Side-chain changes in a nanobody designed against a Streptomyces dehydratase

The target was 4a-hydroxytetrahydrobiopterin dehydratase from an unclassified Streptomyces, possibly just one domain of it. The site was mostly helical surface, with a strand and a loop at its edges.

Target sequence: MRQRPGWSGDTRELSRTVALPADRVQLLLTQVELAADDLGHRPRTQRTPDGVRFTVQTRSVQAVTPLDLDLADRIDDAVLAVGGGSAG

Starting nanobody (120 residues): EVQLVESGGGLVQAGGSLRLSCAASGFTISGKFTTWYRQAPGKEREWVAAILDDGNIIYADSVKGRFTISRDNSKNTVYLQMNSLKPEDTAVYYCNVVEEDEDGEYSFYWGQGTQVTVSS

Modelled complex:
């Protein structure tokens, strides 16, 4: 099973919580929207007190697929692009 | 109907300057998170400068000191002044506005882009 730093979960879903200053959260959401449009696949997004949490899953099979792993990688790239460090 | 239209792109020699405009219609840009993005061929779209909803301004490290974002609320227009241009600034530049509704849901608005080509 391939490890992805910052992501946790199981074969059914993966999530990552990103800590960011408020001024970077909107940039992150916009970058993730671009990646989601490109892939044709969207994460579930929840605002948290210190940032945002993303959850990836392919709903038709109720499991993590290669598309979700691609999306997780794109989310990781977006986090780097907005200057947010990993906090957790 | 919401629309963003970028203009002001073109061909310029390295060291030159361009001023981009993004005119909004169908909604008011005042108080909204507004960002200039760019996309070079074969690369992902990247942010370069933003005016936050509180009015604070941030720049990507690659353009800091060379680019200036501004907004004229009376003209419903945001600008990007680009100075000391380099060939690596060559890209299609996009205007983005993000709107949050009363329920906390986001709408993302994009223009069609304007081409900036910087020759050496």
């Amino acid at each position: 099973m391939r490890q992805r730093p910052g992501w946790s979960g199981d074969t059914r879903e993966l999530s990552r919580t990103v800590a960011l200053p408020a001024d970077r959260v909107q940039l992150l959401l916009t970058q993730v929207e671009l990646a989601a449009d490109d892939l044709g696949h969207r994460p579930r997004t929840q605002r948290t007190p210190d940032g945002v949490r993303f959850t990836v899953q392919t709903r038709s099979v109720q499991a993590v697929t290669p598309l979700d792993l691609d999306l997780a990688d794109r989310i990781d790239d977006a986090v780097l692009a907005v200057g947010g460090g990993s906090a957790g | 109907e919401v629309q963003l239209v970028e203009s002001g792109g073109g061909l310029v020699q390295a060291g030159g300057s361009l001023r981009l405009s993004c005119a909004a219609s169908g909604f008011t840009i005042s108080g909204k998170f507004t960002t200039w993005y760019r996309q070079a061929p074969g690369k992902e779209r990247e942010w370069v400068a933003a005016i936050l909803d509180d009015g604070n301004i941030i720049y990507a490290d690659s353009v800091k000191g060379r680019f200036t974002i501004s907004r004229d609320n009376s003209k419903n227009t945001v600008y990007l002044q680009m100075n000391s241009l380099k060939p690596e600034d060559t890209a299609v530049y996009y205007c983005n506005v993000v709107e949050e509704d009363e329920d906390g849901e986001y709408s993302f608005y994009w223009g069609q882009g304007t081409q900036v080509t910087v020759s050496s």

Numbering is sequential along each chain and follows no antibody scheme. All structures and binding outcomes here were computed, and none was measured.

At the start, binder F33 (CDR1) lay against target Q26 and L27, and L52 (CDR2) against target D23. In CDR3, Y106 touched target L29 and hydrogen-bonded to target R47, while F108 covered target L29, T30 and E33. The framework contributed through Y37, E44, R45, W47 and W110. Each mutant was built from and compared with the best design so far, which I call the reference.

1. In the F33->K/Y106->M mutant, the binder's predicted hold on the target was far weaker. No reliable pose emerged, so there were no new contacts to inspect. Losing two interface rings together, one over target L27 and one over target L29, may have been too much, but the blame could not be divided.

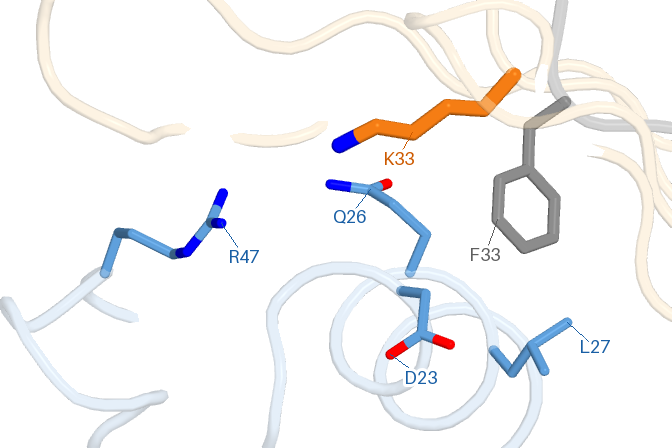
F33->K near target D23, Q26, L27 and R47, with the old side chain gray, the new one orange and target residues blue. Each close-up shows one of several predicted models, with close polar atoms joined by dashes; only those that persist from model to model count as bonds in the text.

2. In the computational screen, I29->L/F108->R was predicted to strengthen binding. Binder position 29 (CDR1) made no lasting contact with either side chain. R108 still lay against target L29 and T30, and added hydrogen bonds to target Q26 and T30 and a salt bridge to target E33. Arginine's long stem can pack while its tip serves polar groups, making it the likelier contributor, though it was not tested alone. Both changes entered the reference.

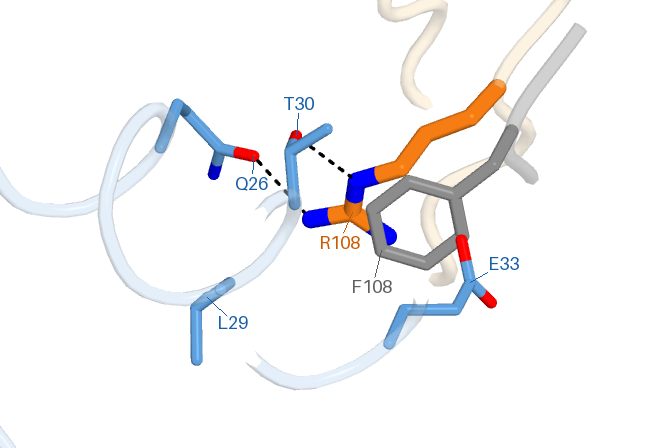
F108->R with target Q26, L29, T30 and E33.

3. Scoring F33->M/R108->Y suggested much poorer binding. M33 still reached target Q26 and L27, but Y108 touched only target T30, giving up arginine's hydrogen bonds and salt bridge. Binder Y106 also lost its bond to target Q26. The vanished polar network was a plausible cause, though methionine could have contributed.

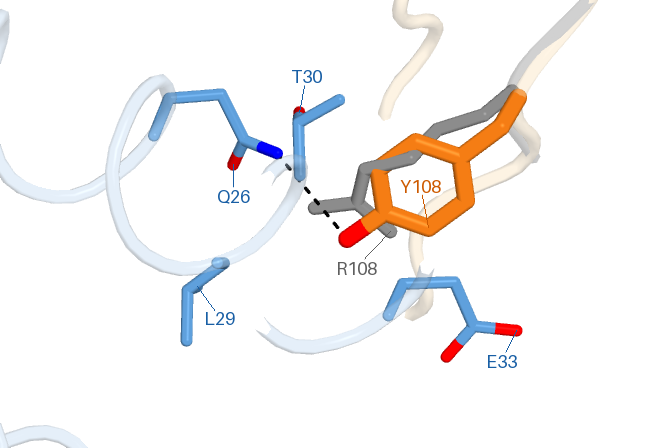
R108->Y with target Q26, L29, T30 and E33.

4. With V98->S, the modelled bond with the target was weaker than in the reference. This CDR3 position only grazed target Q26 and T30, before and after. Yet binder Y106 and R108 both lost their hydrogen bonds to Q26, despite new contacts with the target's S86 to G88 loop. Valine may have been holding its neighbours in place.

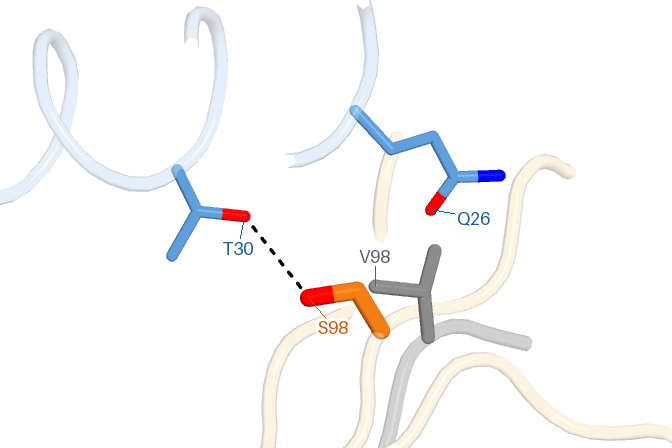
V98->S with target Q26 and T30.

5. In the D54->N mutant, the binder's computed hold was stronger. Neither side chain at this CDR2 position touched the target consistently, so the contacts did not explain the gain. Removing a negative charge from the loop facing target D23 might have eased repulsion. N54 was carried forward.

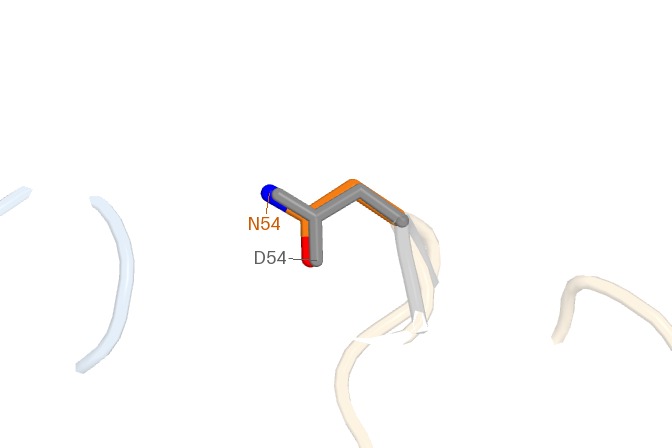
D54->N, with no target residue close enough to draw.

6. V98->D was predicted to weaken binding greatly. Aspartate packed against target Q26 and hydrogen-bonded to it, but binder R108 lost its own Q26 bond and its contact with target L29, and Y106 let go of target R47. As with serine, a polar replacement for valine seemed to unsettle CDR3, and an extra charge here may have made matters worse.

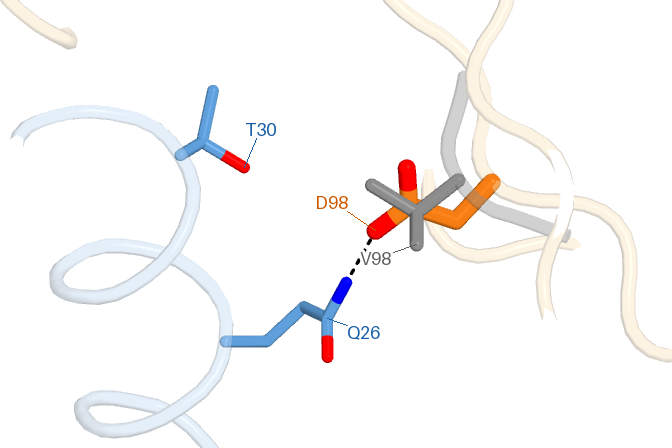
V98->D with target Q26 and T30.

7. Scoring E100->Y/Y106->L pointed to far poorer binding, and the complex could not be modelled with confidence. Binder E100 (CDR3) had made no regular contact, whereas Y106 had bonded to target Q26 and R47 and rested on Q26 and L29. Leucine cannot make those side-chain bonds, but the new ring at 100 could equally have disturbed the loop.

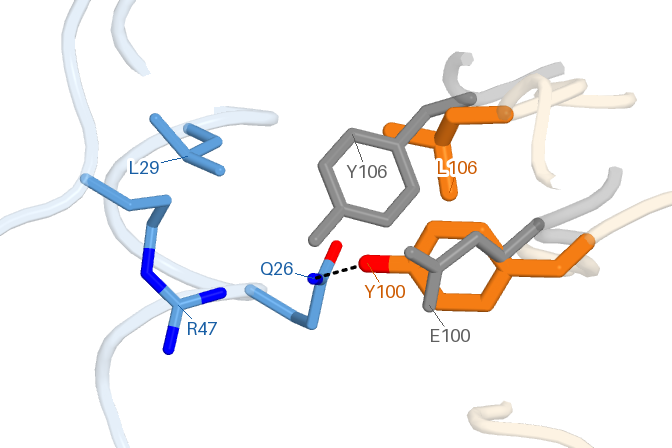
Y106->L and E100->Y with target Q26, L29 and R47.

8. For F33->R/Y106->E, the expected bond with the target was much weaker than in the reference. Again no dependable pose was found. Both rings had covered uncharged target residues, F33 over Q26 and L27 and Y106 over Q26 and L29. Burying charges there would probably be costly, although neither change was isolated.

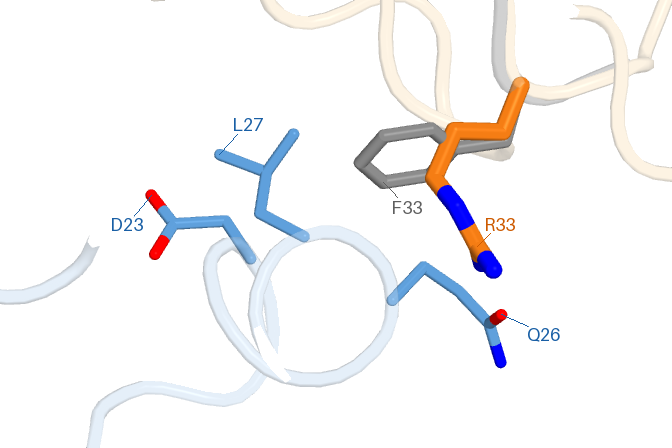
F33->R, laid onto the earlier design's pose, with target D23, Q26 and L27.

9. In the Y106->R mutant, the predicted hold was about the same. R106 gave up the bond to target R47 but kept touching target L29, hydrogen-bonded to target Q26 and T30, and paired with target E33. Meanwhile binder R108 lost its bonds to Q26 and T30 and its L29 contact. The new arginine apparently took over its neighbour's job without adding to it, and the reference kept tyrosine.

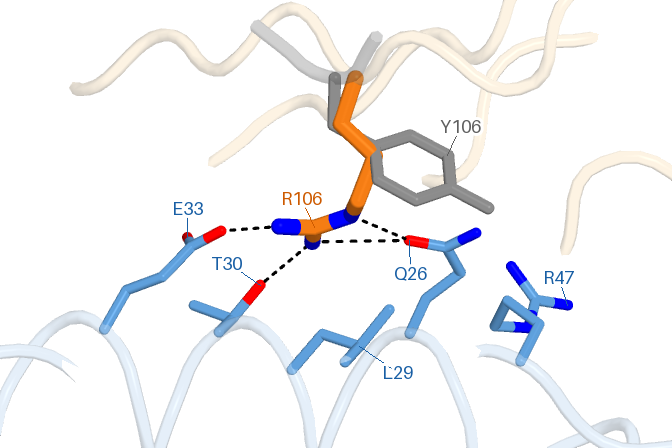
Y106->R with target Q26, L29, T30, E33 and R47.

10. The screen predicted that L52->K would weaken binding. Lysine kept leucine's contact with target D23 and added a salt bridge to it, so the contacts alone did not account for the loss. Stripping water from two charged groups can cost more than pairing them returns, which may have happened here.

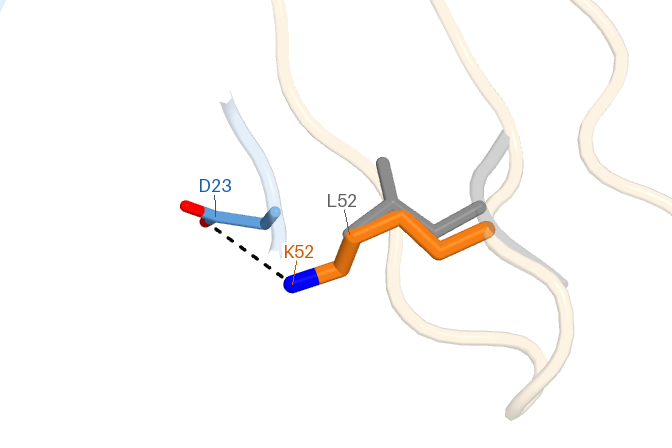
L52->K with target D23.

11. Scoring F33->M on its own suggested poorer binding. Methionine met the same target residues, Q26 and L27, but binder Y106 slipped off target L29. A flexible chain probably made a less exact surface than a flat, rigid ring. The loss was milder than in mutant 3, hinting that R108->Y had done harm there too, though the references differed.

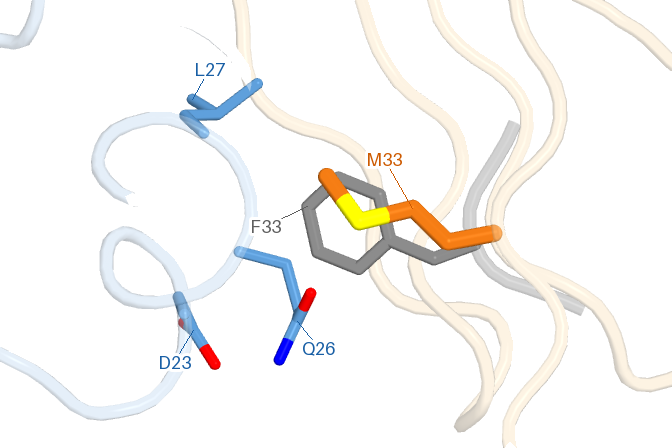
F33->M with target D23, Q26 and L27.

12. With L52->N/R108->Y, the computed bond with the target was weaker than in the reference. N52 traded packing against target D23 for a hydrogen bond. Y108 lay on target T30 and E33 without arginine's polar bonds, and binder Y106 lost touch with target Q26. This echoed mutant 3, but asparagine's share remained unknown.

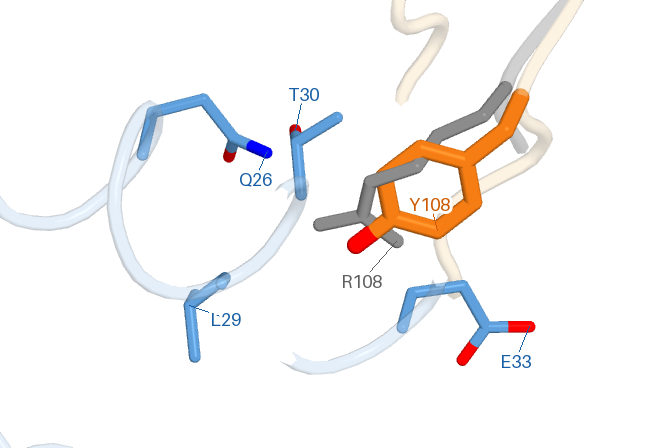
R108->Y with target Q26, L29, T30 and E33.

13. In the F33->P/Y106->N mutant, the binder's modelled hold was weaker. Both smaller residues merely brushed target Q26, leaving behind the rings' contacts with target L27, L29 and R47. Binder N54 picked up a hydrogen bond to target D23 and Y37 reached target L34, apparently too little to compensate.

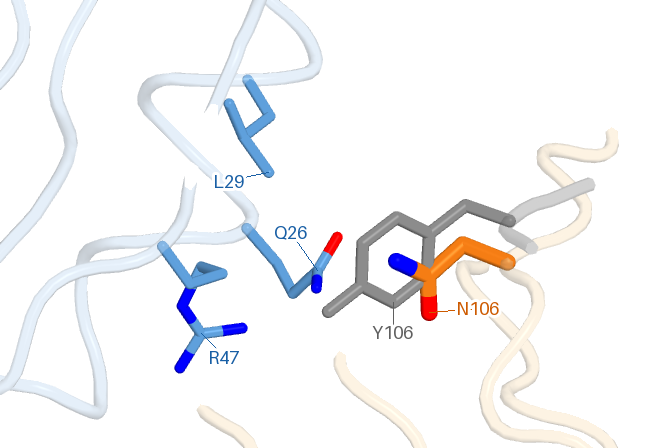
Y106->N with target Q26, L29 and R47.

14. L52->V was predicted to strengthen binding. Valine still sat against target D23, and binder N54 and N56 now both hydrogen-bonded to that aspartate. The shorter side chain probably let CDR2 settle closer, bringing the two amides within reach. V52 joined the reference, in which Y106 no longer showed its bond to target R47.

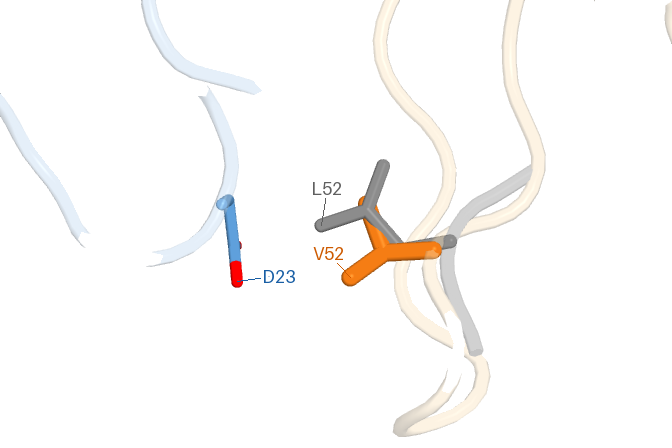
L52->V with target D23.

15. Scoring Y59->F/Y106->W indicated poorer binding. Binder Y59 (CDR2) had lightly touched target G85 and S86, and phenylalanine, lacking the hydroxyl, made no persistent contact. W106 spread over target Q26, L29 and R47 but dropped the hydrogen bond to Q26. Either loss could have mattered.

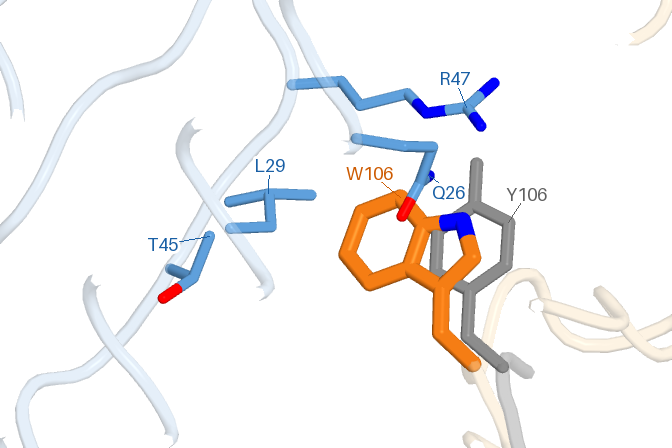
Y106->W with target Q26, L29, T45 and R47.

16. With Y59->M alone, the predicted bond with the target was weaker than in the reference. The light contact with target G85 and S86 again disappeared. Binder I58 gained contacts with target D23 and R24, while W47 lost R24 and N54 lost its bond to D23. Tyrosine seemed to help position this side of the nanobody.

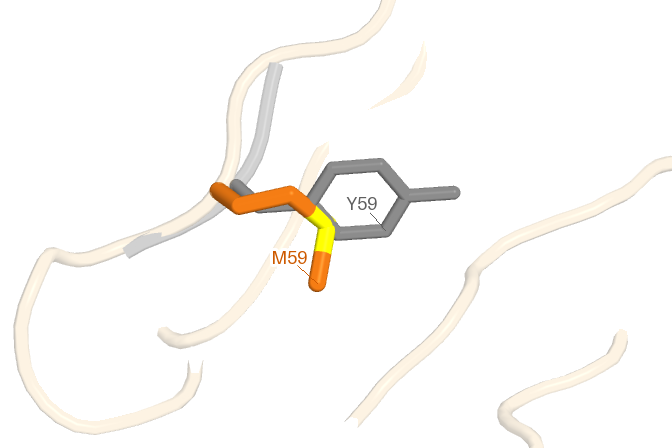
Y59->M, with no target residue close enough to draw.

17. In the F33->L mutant, the binder's expected hold was far weaker. Phenylalanine had by now spanned target D23, Q26 and L27, whereas leucine reached only Q26. Hydrogen bonds from binder N56 to D23 and Y106 to Q26 went too. Being hydrophobic was apparently not enough without the ring's reach and shape.

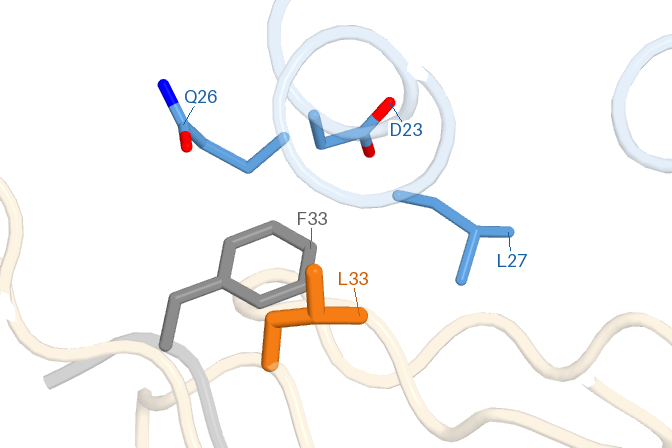
F33->L with target D23, Q26 and L27.

18. Y106->I was predicted to leave binding about unchanged. Isoleucine hardly met target Q26, losing tyrosine's hydrogen bond there and its contact with target L29, while binder R108 gained packing against target E33. Tyrosine's contacts thus looked dispensable, which cast suspicion on the accompanying changes in the earlier double mutants at 106. The reference stayed as it was.

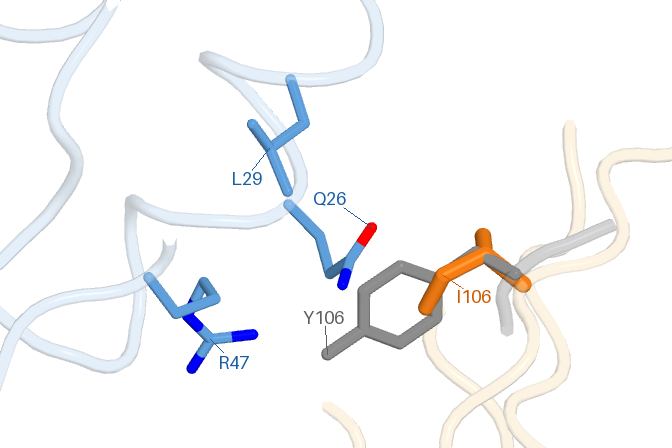
Y106->I with target Q26, L29 and R47.

The best design overall was mutant 14, carrying I29->L/L52->V/D54->N/F108->R. It was predicted to bind far better than the start, with a confidently modelled interface.

Final sequence: EVQLVESGGGLVQAGGSLRLSCAASGFTLSGKFTTWYRQAPGKEREWVAAIVDNGNIIYADSVKGRFTISRDNSKNTVYLQMNSLKPEDTAVYYCNVVEEDEDGEYSRYWGQGTQVTVSS

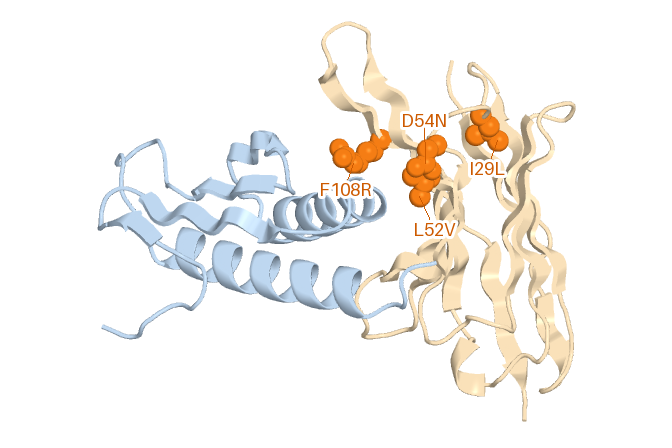
The final complex, with the target pale blue, the binder pale orange and side chains that differ from the start as orange spheres.

For this target, the predictions favored covering the helix from D23 to L34 with firm packing flanked by polar partners. Binder position 33 needed phenylalanine over target D23, Q26 and L27, since even methionine and leucine fell short. At 108, arginine looked best suited to target Q26, T30 and E33, although it was only ever changed alongside another residue. Target D23 was best served by a compact valine at 52 and neutral amides at 54 and 56.

The framework contacts went untested but persisted: binder Y37, R45, W47 and W110 lay along target L27, T30 and L34, and E44 paired with target R74. Position 106 was forgiving, accepting arginine or isoleucine without gain.

The predictions argued against polar residues in place of binder V98, lysine at 52, and giving up F33, Y59 or R108. A new hydrogen bond or salt bridge was no guarantee of better predicted binding, and residues that scarcely touched the target still mattered, probably by positioning those that did.